# Side-chain substitutions in a minibinder against the acetyltransferase WcaF

## The starting interface

The starting design is a 63-residue minibinder whose two helices, joined by a loop, lie against the colanic acid biosynthesis acetyltransferase WcaF from Zunongwangia. All structures and binding effects described here are computed, not measured.

Target: MKIASSNTNFNSRVRLEGFNPSKGLSRGASKFKEISWYIIKVVFFLSAIPYPTNFKIFLLRLFGAEVGKNITLKPRVNIHFPWKLKIGNNVWIGEESFLLNFEELTIGNNVCVSQRVFLCGGNHNFKDPTMPYRNGPISLRDGCWVGACCFIGPGVCVGEDTVLTVGSIVTSSVGPNLVYRKGNSDLMRVRWI

Starting binder: MSEEFDEEKFEELLSKFLEALLKFAEYAKEGGEEDDDEYEALAEDVKDSFDALEEFLEEFEES

Computed backbone of the complex, before any changes:
Amino acid sequence: MKIASSNTNFNSRVRLEGFNPSKGLSRGASKFKEISWYIIKVVFFLSAIPYPTNFKIFLLRLFGAEVGKNITLKPRVNIHFPWKLKIGNNVWIGEESFLLNFEELTIGNNVCVSQRVFLCGGNHNFKDPTMPYRNGPISLRDGCWVGACCFIGPGVCVGEDTVLTVGSIVTSSVGPNLVYRKGNSDLMRVRWI
Amino acid sequence: MSEEFDEEKFEELLSKFLEALLKFAEYAKEGGEEDDDEYEALAEDVKDSFDALEEFLEEFEES
């Protein structure tokens, strides 16, 4: 007998055939621009060849990004939608970081994004069987520092001059002038014998 | 009224864009600097060819 579930709980079962990828996501560009950008990023951003930052910033602006001055963009940074990207002045974006900006991503002035940071603007509502999009914008305010391997979820604002320490998982907004240490304190206690 | 997609024109515009892009990419890779005339000329060629290709495609999307 395979009927462990209630006959009244149809919405508790995952039914991906009902997922609509067009709902809850505005792509914001023509198909030509999207396909062109995909090819451009594979060749010039994600390849082993370390094209200089000034050339990569030119490509971002060509595809609609707003980018200030004095930017360092390291190799293999993956940017999903340049036309939804705003970057201020004096910004460093570290190697292999992923800017999954289904909605607007704003990076302020004097921001450092370290290596392998995941700015994840996408999510799904896992309580709905069809798993619809639950996306949101991300904002990195002026002077903040995002440590290596951090995850930042959709809808998160990181306040001015805040430091997110290495490996932080940030799913709620963080105020200004803080050192965010979630996860590191637990590891330190485990070492205490 | 059916307007045929002009494949020959599309290939011409795409080729011009790709040639301009690859020439600029090579110049930038070899250490070309933002404040020289060659850099500016190459960047302009990429912008102009990209805009022409985009304008061509928008015409067919709207009709």

The interface is largely hydrophobic. On binder helix 1, L21, F24, A25 and A28 cover a patch formed by target F44, F55 and F58, while K29 rests against target Y51. Binder E34, in the loop, and Y39, on helix 2, both meet target N54. Further along helix 2, A43 and V46 face target F58, F50 meets target L62 and F63, and L53 and L57 contact target F32. Binder E54 forms a salt bridge with target K33.

Each mutant carries one binder substitution and is compared with the incumbent, the best design up to that point.

## The loop and helix 2 near target N54

Y39W is predicted to make the binder far more potent than the starting design. The tyrosine contacts target N54, whereas the tryptophan also reaches F55, and the backbone of binder G32 gains a hydrogen bond to N54. The larger indole ring probably buries more of the aromatic surface here. This mutant becomes the incumbent.

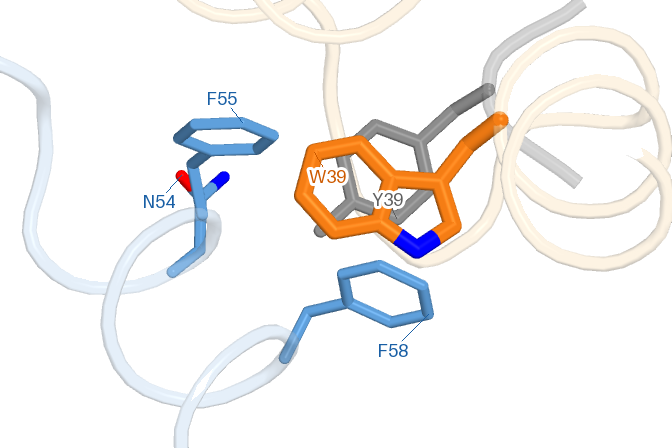
Y39W beside target N54, F55 and F58, with the old side chain in gray, the new one in orange and target residues in blue. The close-ups each come from a single predicted structure, whose polar contacts are dashed; some don't hold up in repeat predictions, and the text doesn't count them.

The D35E variant is expected to bind about as well as the incumbent. Neither acid keeps a lasting contact with the target from this loop position, so the extra methylene has little to act on. D35 is retained.

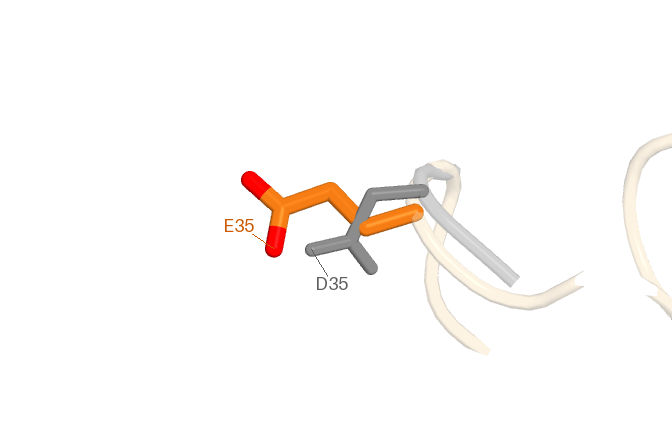
D35E, with no target residue near enough to be drawn.

W39T greatly weakens predicted binding. Threonine gives up the tryptophan's contacts with target N54 and F55, and the hydrogen bond from binder G32 also disappears. Together with the tyrosine result, this suggests that position 39 needs a large side chain to reach the target. W39 stays.

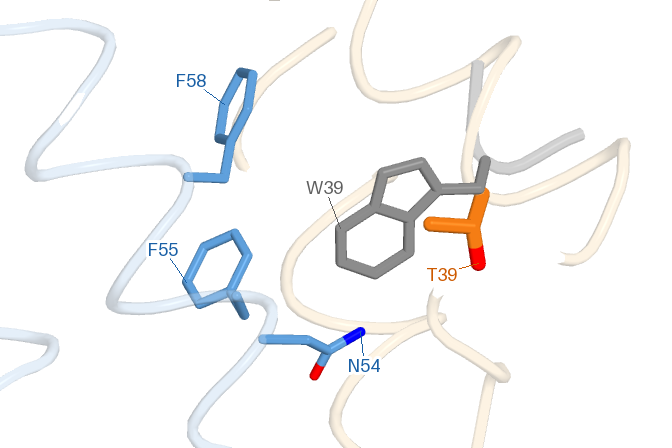
W39T with target N54, F55 and F58.

E34Q leaves the binder about as potent as the incumbent in the model. Glutamine lies against target N54 just as glutamate does, so the negative charge appears unimportant to this loop contact. The substitution is not adopted.

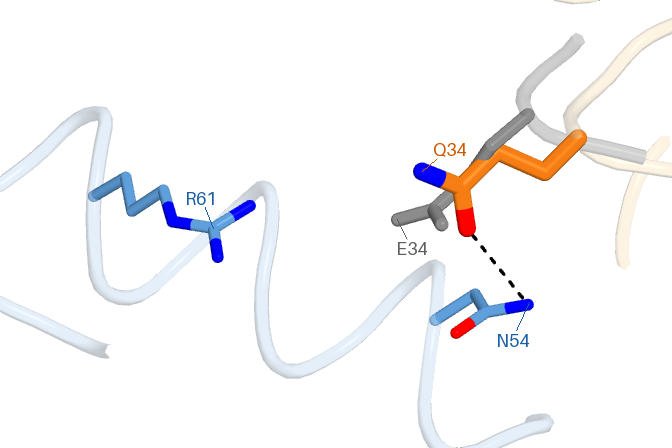
E34Q with target N54 and R61.

## The helices along the hydrophobic face

The F24M variant is predicted to bind less well. Methionine, on helix 1, still touches target F55 and F58, so a loss of partners does not explain the decline. A flat, rigid ring plausibly fits these two phenylalanines better than a flexible chain does. F24 is kept.

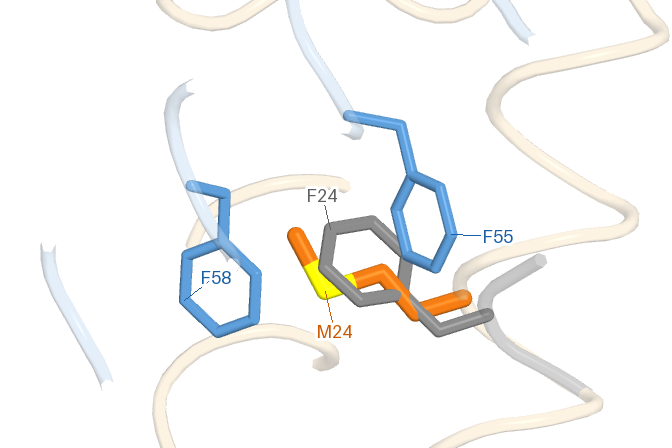
F24M with target F55 and F58.

E61D leaves computed binding essentially unchanged. Near the end of helix 2, glutamate only grazes target S30, K31 and F32, and the shorter aspartate brushes S30 alone. These marginal contacts seem to contribute little, and the incumbent stands.

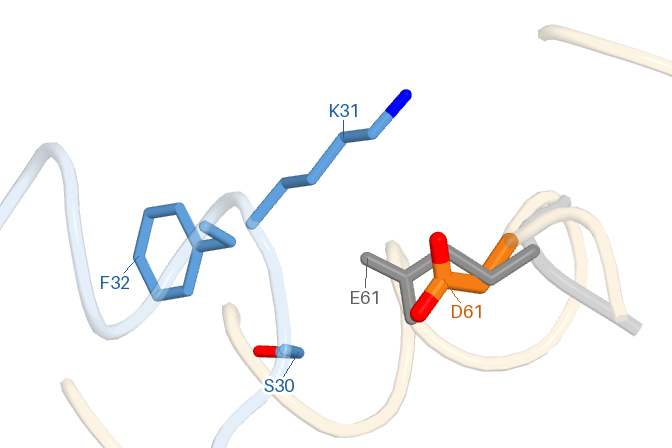
E61D with target S30, K31 and F32.

K29L is expected to render the binder more potent. Lysine on helix 1 contacts target Y51; leucine keeps that contact and adds I49, while neighboring binder A28 gains a contact with target P52. An uncharged, branched side chain likely suits this nonpolar target loop better than lysine does. Y39W/K29L becomes the incumbent.

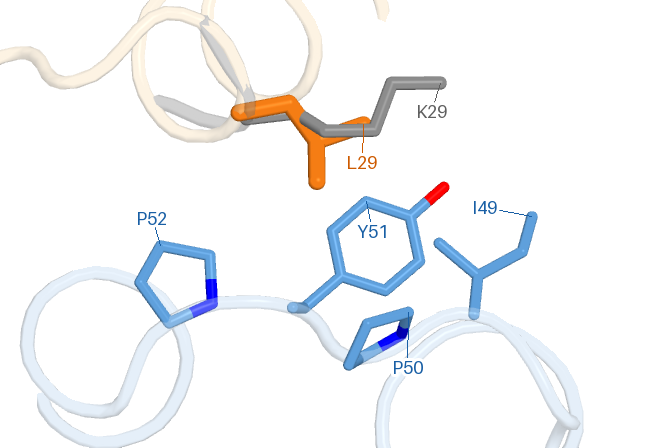
K29L with target I49, P50, Y51 and P52.

## The binder loop

The E34H variant binds about as well as the incumbent in the prediction. Histidine loses the glutamate's contact with target N54, and the backbone hydrogen bond between binder G32 and N54 is lost too. Neither interaction therefore seems essential. E34 remains.

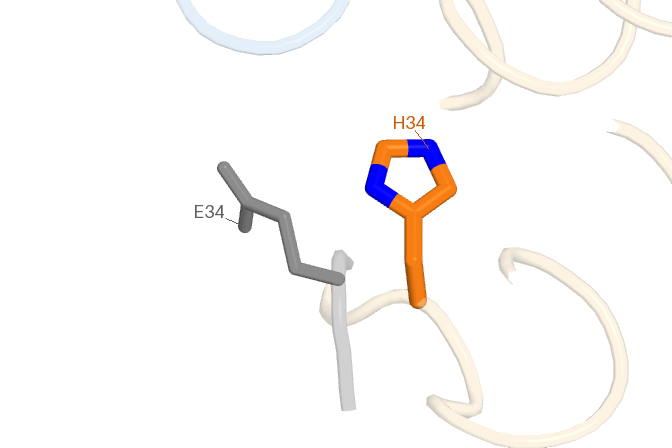
E34H, with the old binder superposed on the new pose and no target residue near enough to be drawn.

G32S has no clear effect on modelled binding and is not carried forward. The glycine backbone hydrogen-bonds to target N54, whereas serine makes no persistent contact. That this bond is again dispensable suggests that the benefit of W39 comes mainly from the ring itself.

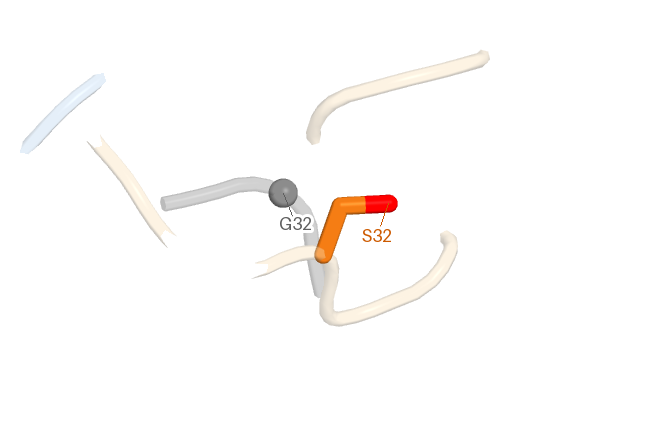
G32S, with no target residue in drawing range.

## The helices around target F58 and Y51

A43I is predicted to make the binder far less potent. Isoleucine contacts target F58, as alanine does, but binder K47 shifts from target L62 to F58 and the G32 hydrogen bond is lost. The bulkier, β-branched side chain may crowd a close fit between helix 2 and F58. A43 is retained.

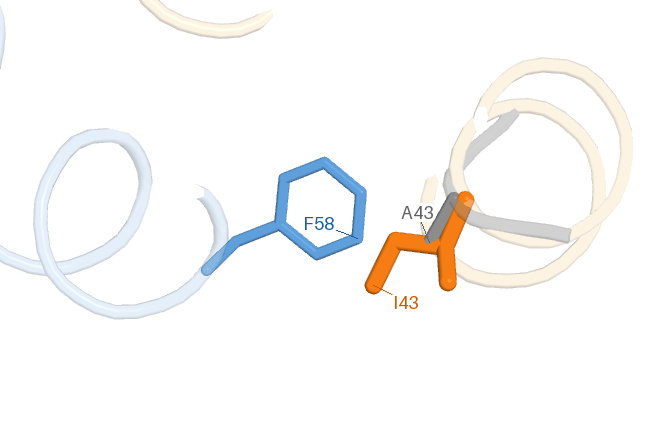
A43I with target F58.

The A25M variant is computed to bind more weakly. Methionine keeps the alanine's contacts with target F44 and F55 and extends to Y51. However, binder L29 exchanges target I49 and Y51 for P52, and binder A28 loses P52. The longer side chain appears to gain its contact by displacing useful neighbors on helix 1, and A25 stays.

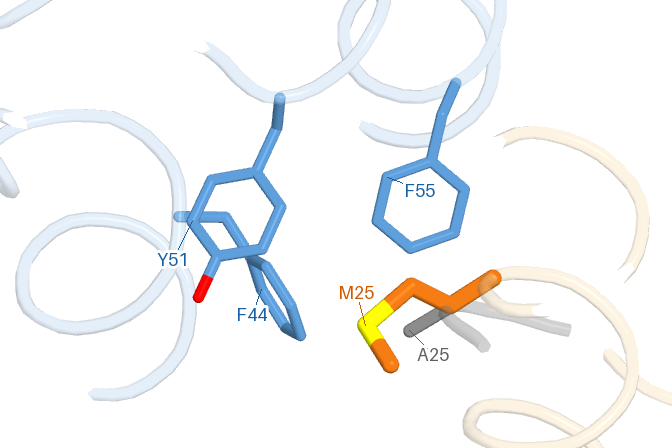
A25M with target F44, Y51 and F55.

L29A weakens predicted binding. Alanine no longer reaches target I49 or Y51 and only skims P52, while binder A28 loses its own contact with P52. Since leucine outperforms both lysine and alanine, the position seems to need reach as well as nonpolar character. L29 is kept.

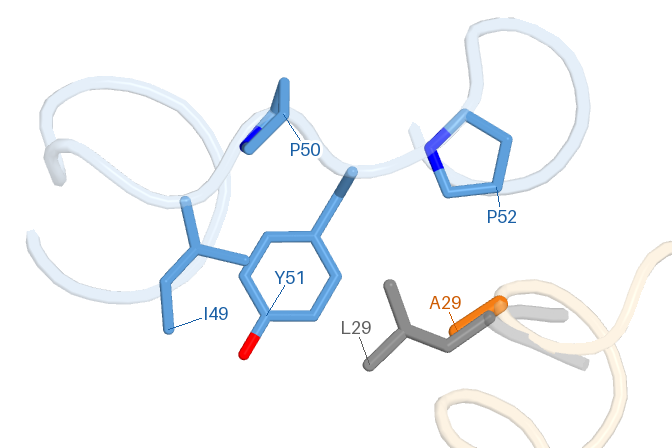
L29A with target I49, P50, Y51 and P52.

## The end of helix 1 and the region around target P52

G31N raises the binder's expected potency over the incumbent's. Neither glycine nor asparagine holds a contact with the target, so the effect appears indirect. Binder E33 now lies against target P52 and T53 and hydrogen-bonds to the T53 backbone. Meanwhile, binder G32 and E34 lose their interactions with target N54, and binder F50 loses a contact with target F32. Replacing a flexible glycine at the end of helix 1 may reshape the loop so that E33 engages. Y39W/K29L/G31N becomes the incumbent.

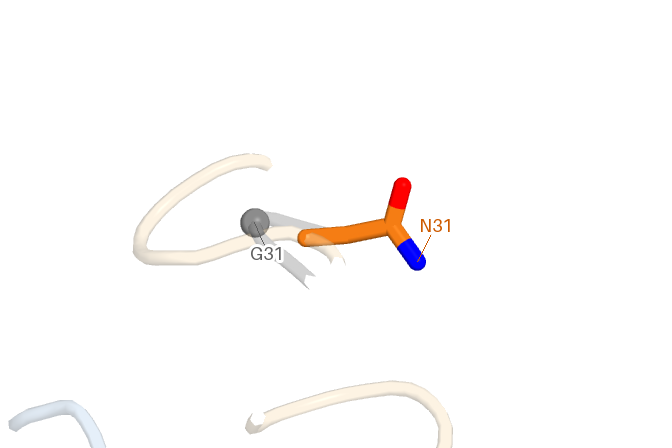
G31N, with no target residue close enough to be shown.

The A28S variant is predicted to bind about as well. Serine preserves the alanine's contacts with target P52 and F55, and binder L21 picks up a contact with F55. A small hydroxyl seems tolerated here but brings no evident benefit, so A28 remains.

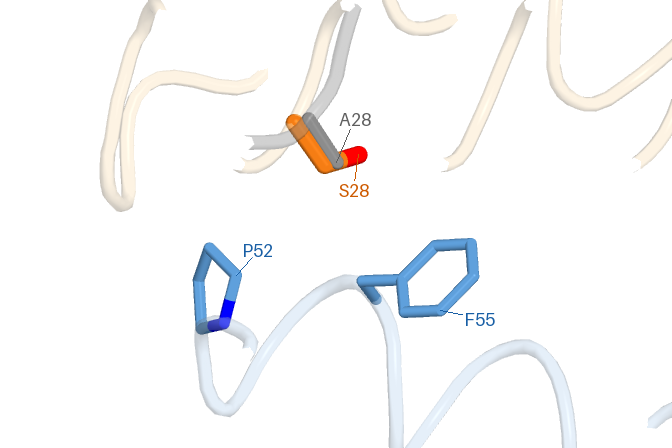
A28S with target P52 and F55.

## Helix 2 and the adjoining loop

A43T weakens binding in the model. Threonine still meets target F58, but binder W39 loses the contact it has with that residue in the incumbent. Polar threonine and nonpolar isoleucine both fall short of alanine, which points to their shared bulk and β-branching as the likely cause. A43 is again retained.

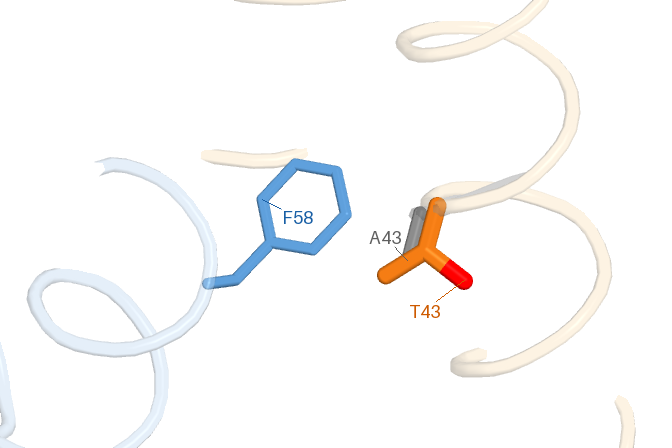
A43T with target F58.

D35E, now made in the Y39W/K29L/G31N background, is expected to leave potency about the same. Aspartate here just brushes target N54, whereas glutamate settles against it, as does the side chain of binder E33. These added loop contacts bring no clear gain, and the incumbent is unchanged.

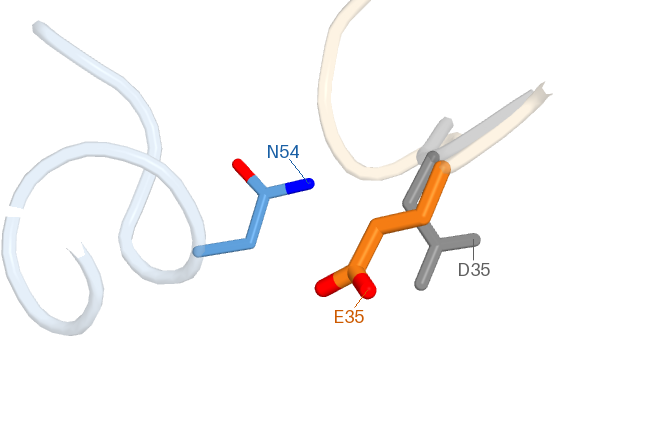
D35E with target N54.

## The resulting complex

The best design overall is Y39W/K29L/G31N. It is predicted to bind far better than the starting design, and its interface is modelled with confidence.

Final binder: MSEEFDEEKFEELLSKFLEALLKFAEYALENGEEDDDEWEALAEDVKDSFDALEEFLEEFEES

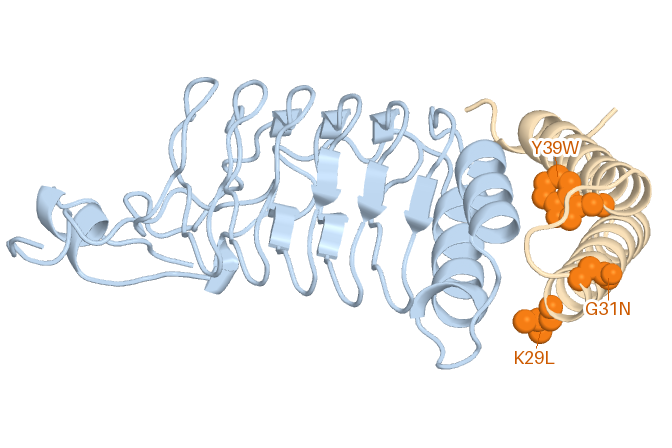
The whole final complex, with the target in pale blue, the binder in pale orange and side chains that differ from the start as orange spheres.

## What the target asks of a binder

The predictions favor large aromatic side chains around target N54, F55 and F58: tryptophan at binder position 39 and phenylalanine at 24. At position 29 they favor a sizeable nonpolar residue, leucine, against target I49 and Y51. Between these anchors, small residues fit best, with alanine at 25 and 43 and either alanine or serine at 28.

In the loop region, asparagine is preferred to glycine at binder position 31, apparently because it lets E33 engage target P52, T53 and N54. The substitutions tried at binder positions 32, 34, 35 and 61 make little predicted difference.

The remaining contacts are not tested by substitution. They comprise binder L21 against target I40 and F44, V46 against target F58, K47 against target L62, F50 against target L62 and F63, L53 and L57 against target F32, and the salt bridge from E54 to target K33.

The predictions argue against shrinking binder positions 29 or 39, replacing the ring at 24 with a flexible chain, and adding bulk at 25 or 43, where a larger residue seems to disturb its neighbors even while it touches the target.